The target, an actinomycete YgjP-like metallopeptidase domain-containing protein: MPALISKWEQKLDLKVPRWSIRRMKTKWGSCNRETRHIWINVELAKKHPDCLEYILVHEMTHYLERNHGERFTTLMDGFMPDWRSRRDQLNDAPLAEEDWEQRRA

The starting binder, a nanobody: EVQLVESGGGLVQAGGSLRLSCAASGSSGRIRAMGWYRQAPGKQRVVVASIFGNGDQQYSNSVKGRFTISRDNAKNTVYLQMNSLKPEDTAVYYCWLTLFNLPSYWGQGTQVTVSS

Structure prediction before any mutation:
């Protein structure tokens, strides 16, 4: 995780001041925009590393756009052109019905 | 306010080359990323290539190895060198820019038509 976070901090010119790994029932990750804390689901360790990288960039993009609208997906396209392929790979074994928030992104 | 002006589009035969340019004017804010998107008739706008502030480049799979993105930081200009063009590359190509603290900006688009 630290090396991956450092990579994307440099590419996106963003800082991730705090991050944690937790078991989460309904989400692969989350971002608290006030504290800038990024949470990563421990279950990502069971997935291809591309899935973890996708979730990290997804949550870091929430520093720039709160909602999963066209502006968010435009940023994701520019930051990670294959993000939809990585999302689809992750969604082949979804956690629960709440995965729609990550799929909408 | 940032304005983006694309140029370099046109009609070319398959196998040919074109070079697109996009000049950014207005705000002097620090650039987070620049890139190119394209929209074929009846389809959604999709990413072609992007370049980060640190110079790293990314490409969609459909253009990898054929297209090269570059930029001139002194001129705030991004370029797309398109080689080995195919009819499926026919689209309106849009310049895209995001600044450090601001939303994204779009150019007006330039038409690229590749005849078979």
């Amino acid at each position: 995780m630290p090396a991956l976070i450092s990579k994307w901090e440099q590419k996106l010119d963003l800082k991730v001041p705090r991050w944690s790994i937790r078991r989460m029932k309904t989400k692969w990750g989350s971002c608290n925009r006030e504290t800038r804390h990024i949470w990563i689901n421990v279950e990502l360790a069971k997935k291809h590393p591309d899935c973890l990288e996708y979730i990290l960039v997804h949550e870091m993009t929430h520093y720039l756009e709160r909602n999963h609208g066209e502006r968010f997906t435009t940023l994701m396209d520019g930051f990670m052109p294959d993000w939809r392929s990585r999302r689809d790979q992750l969604n082949d074994a979804p956690l629960a019905e709440e995965d729609w928030e990550q799929r909408r992104a | 306010e940032v304005q983006l002006v694309e140029s370099g589009g046109g009609l070319v035969q398959a196998g040919g080359s074109l070079r697109l340019s996009c000049a950014a004017s207005g705000s002097s804010g620090r650039i987070r990323a620049m890139g190119w998107y394209r929209q074929a008739p009846g389809k959604q706008r999709v990413v072609v290539a992007s370049i980060f502030g640190n110079g790293d480049q990314q490409y969609s799979n459909s253009v990898k190895g054929r297209f090269t993105i570059s930029r001139d930081n002194a001129k705030n200009t991004v370029y797309l060198q398109m080689n080995s063009l195919k009819p499926e590359d026919t689209a309106v190509y849009y310049c895209w820019l995001t600044l450090f603290n601001l939303p994204s900006y779009w150019g007006q688009g330039t038409q690229v038509t590749v005849s078979s």

The site is a largely helical surface where target L12, L14, L64, L75 and F79 form a hydrophobic patch, bordered by K11, D13 and D77 and by accessible backbone at G78. Binder R32 and F52 rest on the patch, while binder R30 and D56 form salt bridges with target D13 and K11, respectively. Numbering is sequential along each chain and follows no antibody scheme. All structures and outcomes are computed, and none has been checked by experiment. Each variant is made from the best design so far, the incumbent, and its mutations are kept only if it comes out ahead.

The first variant, F52E with F100L and P103E, is predicted to bind worse. F52 in CDR2 originally lies against target W8, K11, L12 and F79, mostly nonpolar surroundings that probably suit glutamate poorly. The variant has no reliable pose, however, and the two CDR3 mutations may contribute.

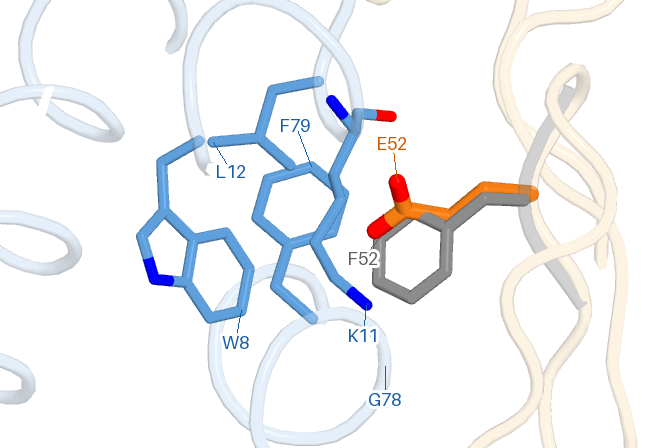
F52E is overlaid on the incumbent's pose near target W8, K11, L12 and F79, with the old side chain gray, the new one orange and target residues blue. These views use one predicted model apiece and draw its polar contacts as dashes; only those that persist from model to model count as bonds in the text.

Combining R30G, R32Y and F100Y weakens the modelled interaction. CDR1 gives up the arginine that pairs with target D13 and the one that hydrogen-bonds to the backbone of target L12 and D13. What replaces these contacts is unclear, since the binder cannot be placed with confidence.

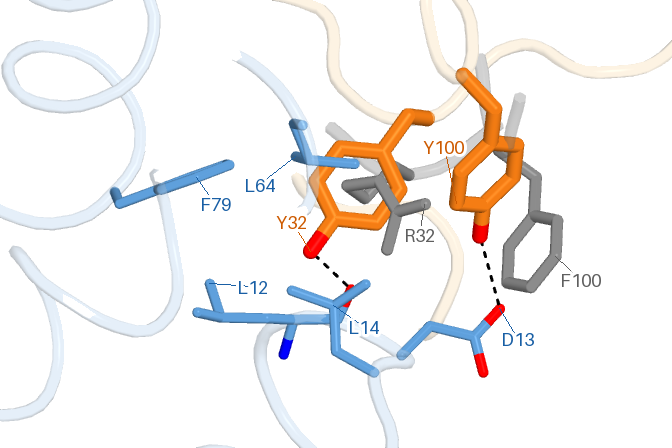
R32Y and F100Y are shown with target L12, D13, L64 and F79.

N54L alone comes out behind in the prediction. This CDR2 asparagine only grazes target Q10 and K11, so lost contacts hardly explain why the pose becomes uncertain. Leucine may be ill suited to so polar an edge.

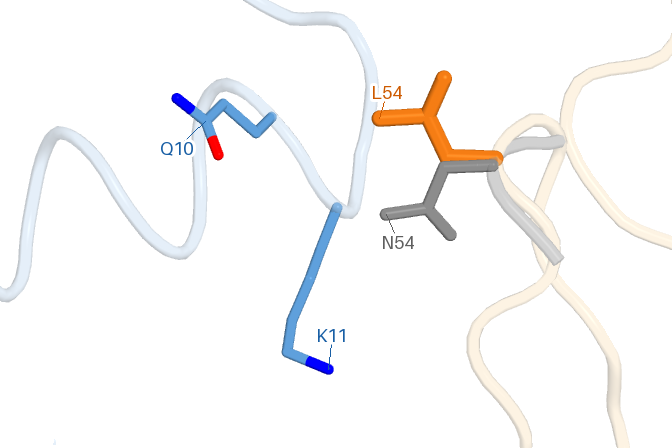
N54L is shown beside target Q10 and K11.

The variant with F52W, Q58T and F100V is inferior by the score and has no dependable pose. Tryptophan may crowd the space that F52 fills, and threonine may be too short to keep the hydrogen bond from binder Q58 to the target F79 backbone. Valine also offers target D13 less surface.

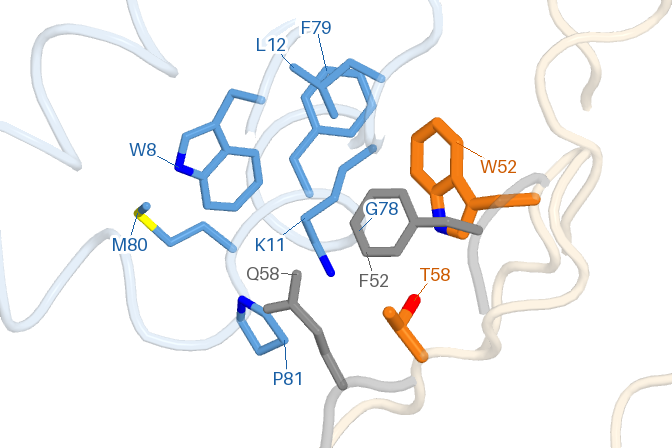
F52W and Q58T appear with target W8, L12, F79 and P81.

A33L is predicted to bind better and gives the new incumbent. Where the CDR1 alanine scarcely reaches target F79, leucine rests against both G78 and F79. Glycine has no side chain, so it plausibly leaves a hollow for a larger aliphatic group. Filling it seems to outweigh the contacts that binder F52 loses with target W8 and L12, and binder W96 with target G78.

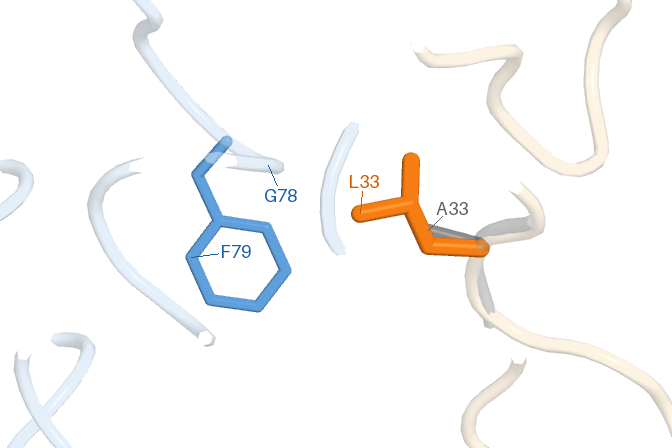
A33L is shown against target G78 and F79.

With R32Y, F52Y and N54S, the modelled interaction gets much weaker. In the incumbent, R32 bonds to the target L12 backbone and, like F52, touches target F79. Tyrosine may fail to mimic the flexible arginine, or bring an unpartnered hydroxyl onto the patch, but no clear pose emerges to tell.

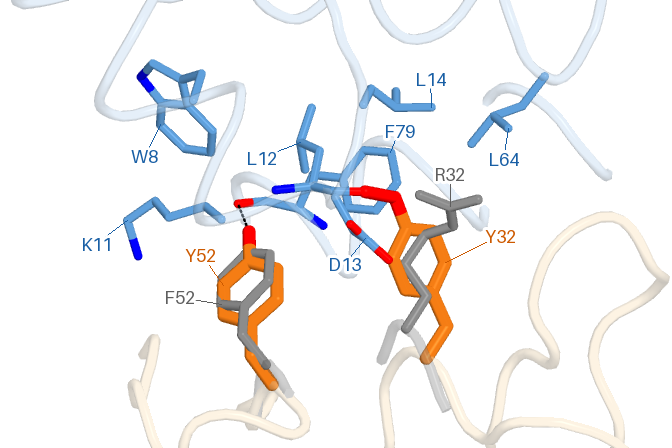
F52Y and R32Y appear with target K11, L12, L64 and F79.

N54G with Y59F leaves the prediction about level, and neither is kept. Both lie at the CDR2 margin of the interface: glycine gives up only a faint contact with target K11, and phenylalanine skims target P81 as tyrosine does.

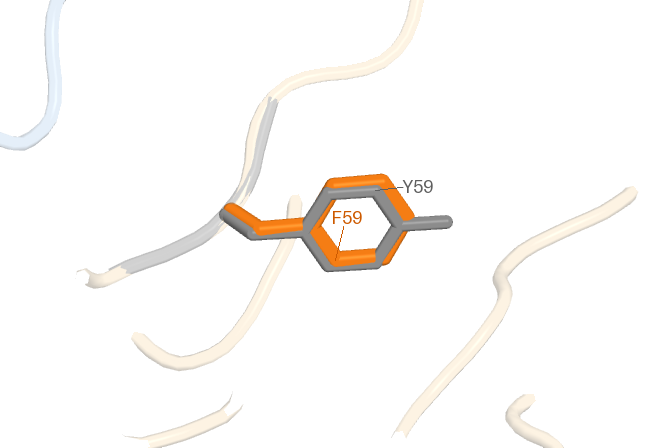
Y59F is shown with no target residue close enough to draw.

The pair S50E and W96H is computed to be strongly unfavorable. The small S50 hydrogen-bonds to the target G78 backbone, and W96 in CDR3 covers target T74 and L75. A long acid in a close fit, or a smaller and more polar ring, could each account for the lack of a credible pose.

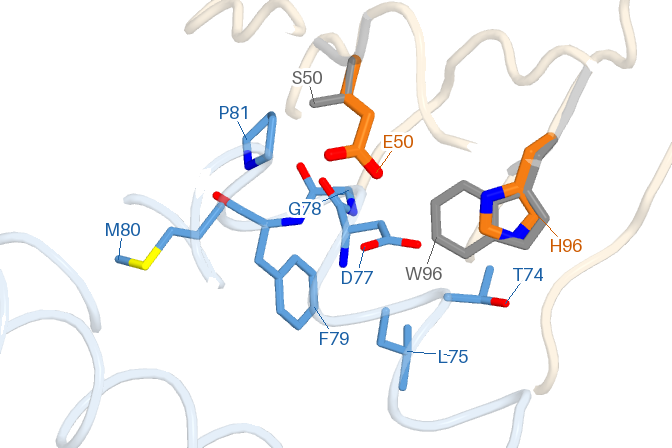
W96H and S50E are overlaid on the incumbent's pose near target T74, L75 and G78.

N54D with F100L is predicted to bind about as well as the incumbent, which stays. Leucine preserves the contact with target D13, and aspartate still only brushes target K11. Elsewhere, binder F52 regains target W8 and binder Q58 bonds to the target G78 backbone, perhaps offsetting the loss of binder R30's salt bridge.

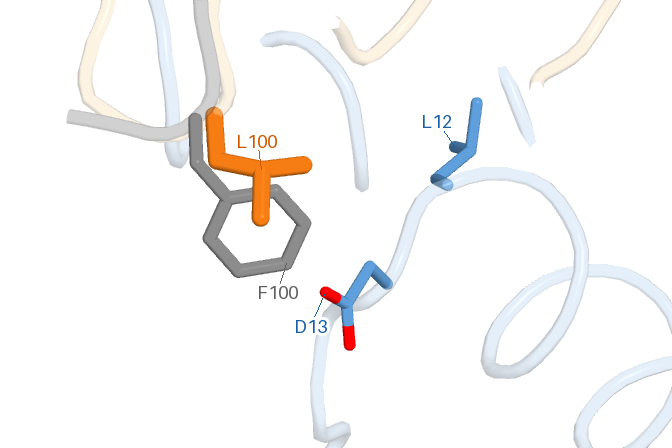
F100L is shown beside target L12 and D13.

S50M with N54D comes out behind in the prediction. The pose shifts, and the aspartate gains a salt bridge to target K11 and a backbone hydrogen bond with target Q10. Methionine touches target G78 and F79 but lacks serine's hydrogen bond, and binder R32 leaves target L12, L64 and F79. Gains at the rim apparently fail to repay losses at the centre.

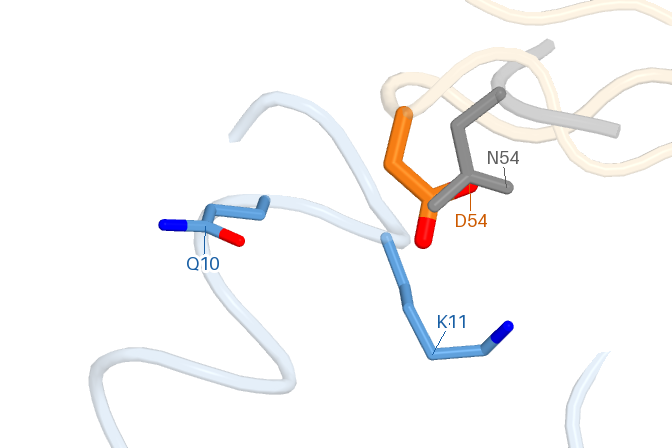
N54D is shown with target Q10 and K11.

Together, R32E, L33D and Y59E are predicted to make binding far worse, leaving no trustworthy pose. The first two put carboxylates where the incumbent meets target L64, G78 and F79. Stripping water from these charges without offering a partner is probably costly.

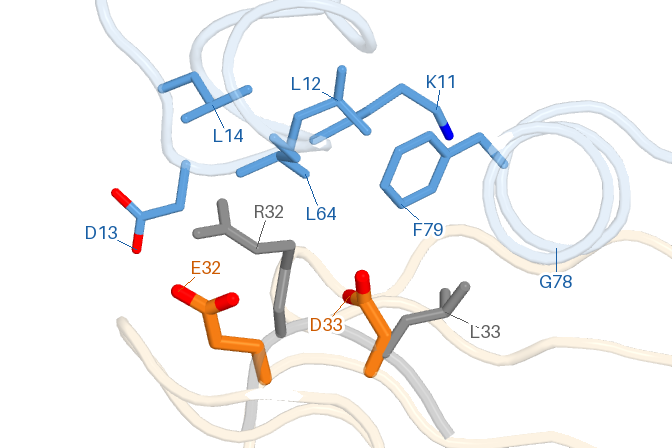
R32E and L33D are overlaid on the incumbent's pose near target L12, L64, G78 and F79.

R30K with N54K is computed to be roughly neutral and is not retained. Binder K30 keeps the salt bridge to target D13, suggesting that either positive side chain serves, while K54 finds no lasting partner. Added contacts from binder F52 to target L12 and from the binder L102 backbone to target R71 bring no net advantage.

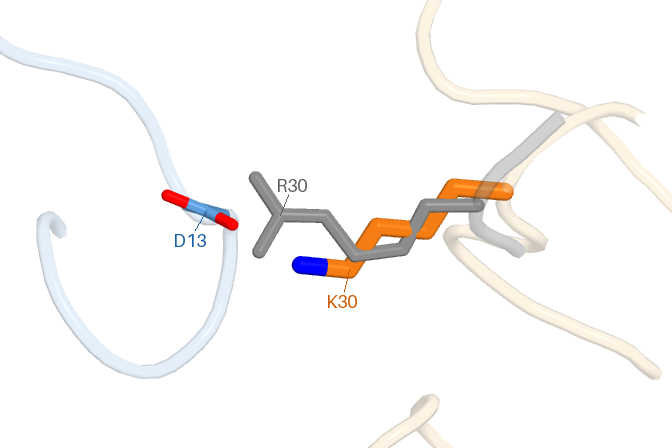
R30K is shown beside target D13.

F52E with T98S is inferior by the score. T98 in CDR3 hardly meets target L75, whereas F52 lies against target K11 and F79. Exchanging that ring for a charge is thus the likelier cause, although the new pose is unresolved.

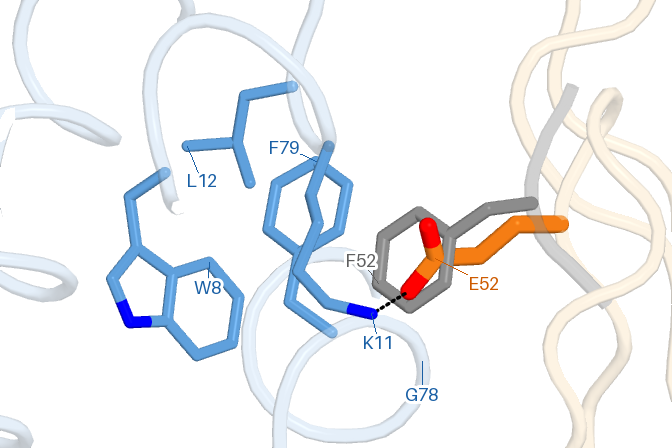
F52E appears with target W8, K11, L12 and F79.

N101S leaves the modelled interaction essentially unchanged, so the incumbent stands. Neither side chain at this CDR3 position steadily engages the target, although binder F52 recovers its contact with target L12.

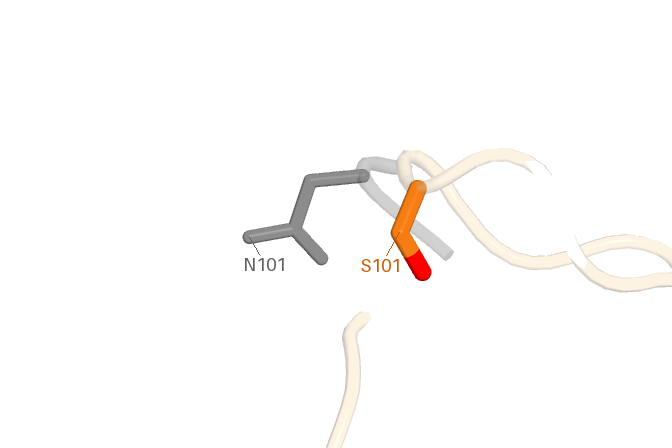
N101S is shown with no target residue near enough to include.

The variant carrying R32W, S50H and N54W falls far behind in the prediction and has no convincing pose. Bulky rings replace residues that bond to the target backbone at L12 and G78, as well as the asparagine near target K11, and may hold the two surfaces apart.

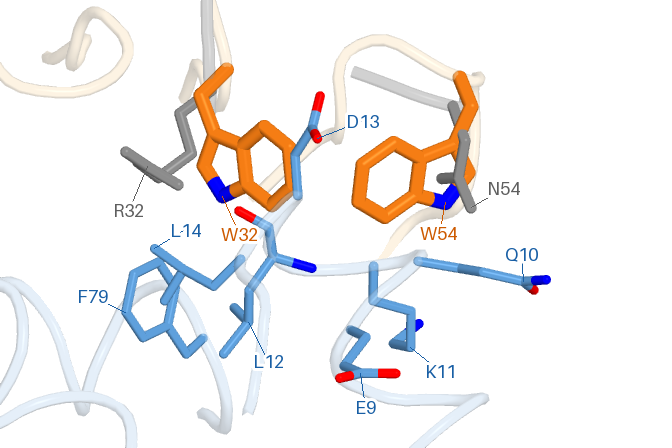
R32W and N54W are overlaid on the incumbent's pose near target Q10, K11, L12 and F79.

D56V with F100Y is predicted to bind far better, and both are carried forward. Valine in CDR2 trades a salt bridge for packing against target K11, whose long hydrocarbon stem can accept a nonpolar neighbour. Tyrosine in CDR3 turns simple contact with target D13 into a hydrogen bond. Binder Y37 moves its hydrogen bond from target T74 to D77, binder N54 bonds to the target Q10 backbone, and target L12 gains binder F52 while losing its bond to binder R32. Neither mutation is tested alone, so the credit cannot be divided.

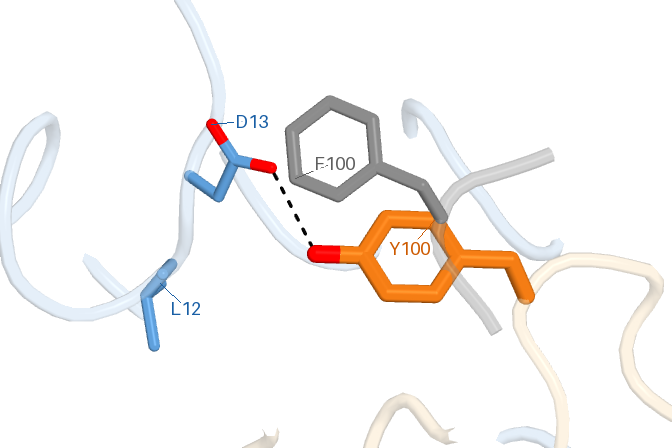
F100Y is shown beside target L12 and D13.

I31K on its own is computed to be strongly unfavorable, and the pose becomes unreliable. The isoleucine has no steady contact with the target, so contacts do not explain the result.

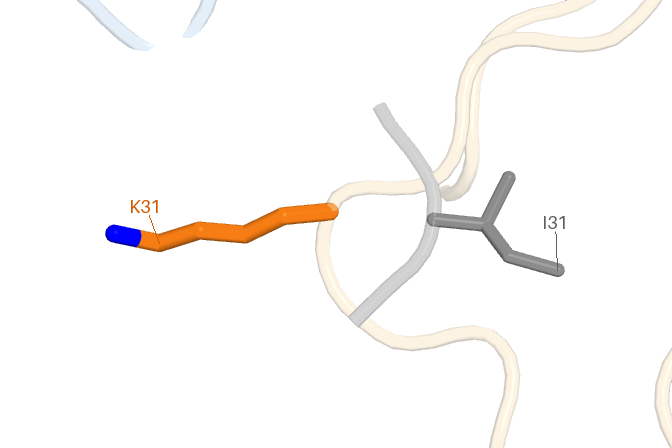
I31K is overlaid on the incumbent's pose, with no target residue close enough to draw.

When I31K is joined by L33I and L102G, the modelled interaction gets stronger, and this variant becomes the incumbent. K31 takes over the salt bridge to target D13 from binder R30 and also bonds to that aspartate's backbone. I33 keeps target G78 and F79 but loses L75. G102 gives up leucine's packing against target L64 and L75, and its backbone, like that of binder L99, bonds to target R71. Binder R32 leaves target L64 and F79, while binder Y100 bonds to the target L12 backbone. The lysine's value evidently depends on its companions, perhaps because they let CDR1 and CDR3 settle differently.

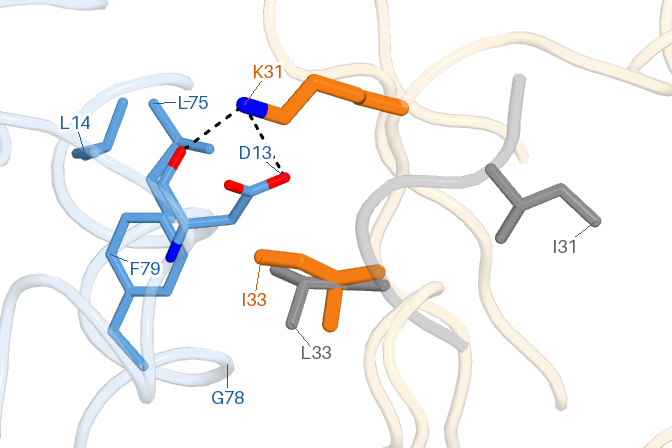
L33I and I31K appear with target D13, L75, G78 and F79.

I33R with Y59L and N101S is far inferior by the score, with no well-defined pose. Binder Y59 and N101 only skim target P81 and R71, and N101S alone is neutral in an earlier incumbent. Suspicion therefore falls on the arginine, which brings a large charged group to the contact with target G78 and F79.

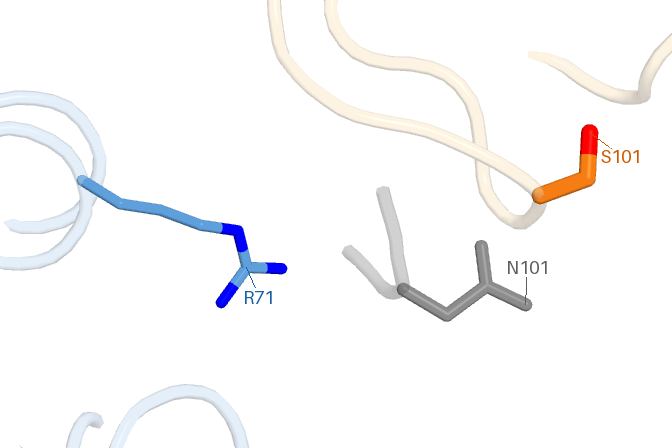
N101S is overlaid on the incumbent's pose near target R71.

The best design overall carries I31K, A33I, D56V, F100Y and L102G. Its interface is modelled with confidence, and it is predicted to bind far better than the starting nanobody.

Its sequence is: EVQLVESGGGLVQAGGSLRLSCAASGSSGRKRIMGWYRQAPGKQRVVVASIFGNGVQQYSNSVKGRFTISRDNAKNTVYLQMNSLKPEDTAVYYCWLTLYNGPSYWGQGTQVTVSS

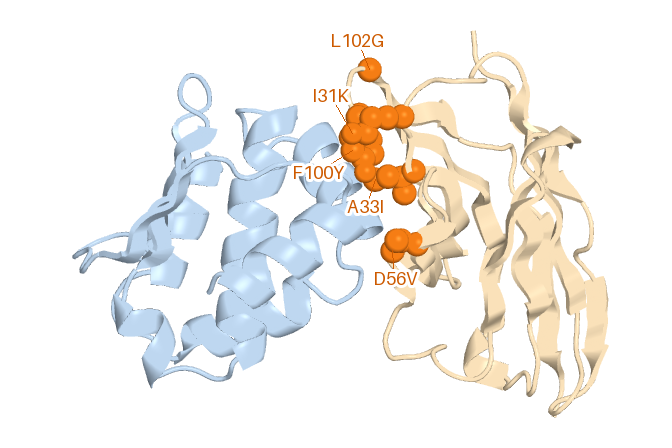
The whole final complex shows the target in pale blue and the binder in pale orange, with side chains that differ from the start as orange spheres.

For this target, the predictions favor nonpolar cover over the patch around F79, surrounded by hydrogen bonds, many involving backbone. The binder supplies that cover with leucine or isoleucine at 33, phenylalanine at 52 and tyrosine at 100, which ends up against target L14, L64 and F79. Binder W96 extends it over target T74 and G78, and binder V56 lies along target K11. Small or slender polar residues suit the rim: binder S50, N54 and Q58 reach the target backbone, and framework Y37 bonds to target D77. Target D13 is paired with a positive CDR1 side chain, although lysine at 31 is favored only in the variant that also has I33 and G102, where the CDR3 backbone engages target R71. The predictions disfavor leucine at binder position 54 and variants that place charge at 33 or 52 or bulk at 50, though these last lessons rest on combined mutations.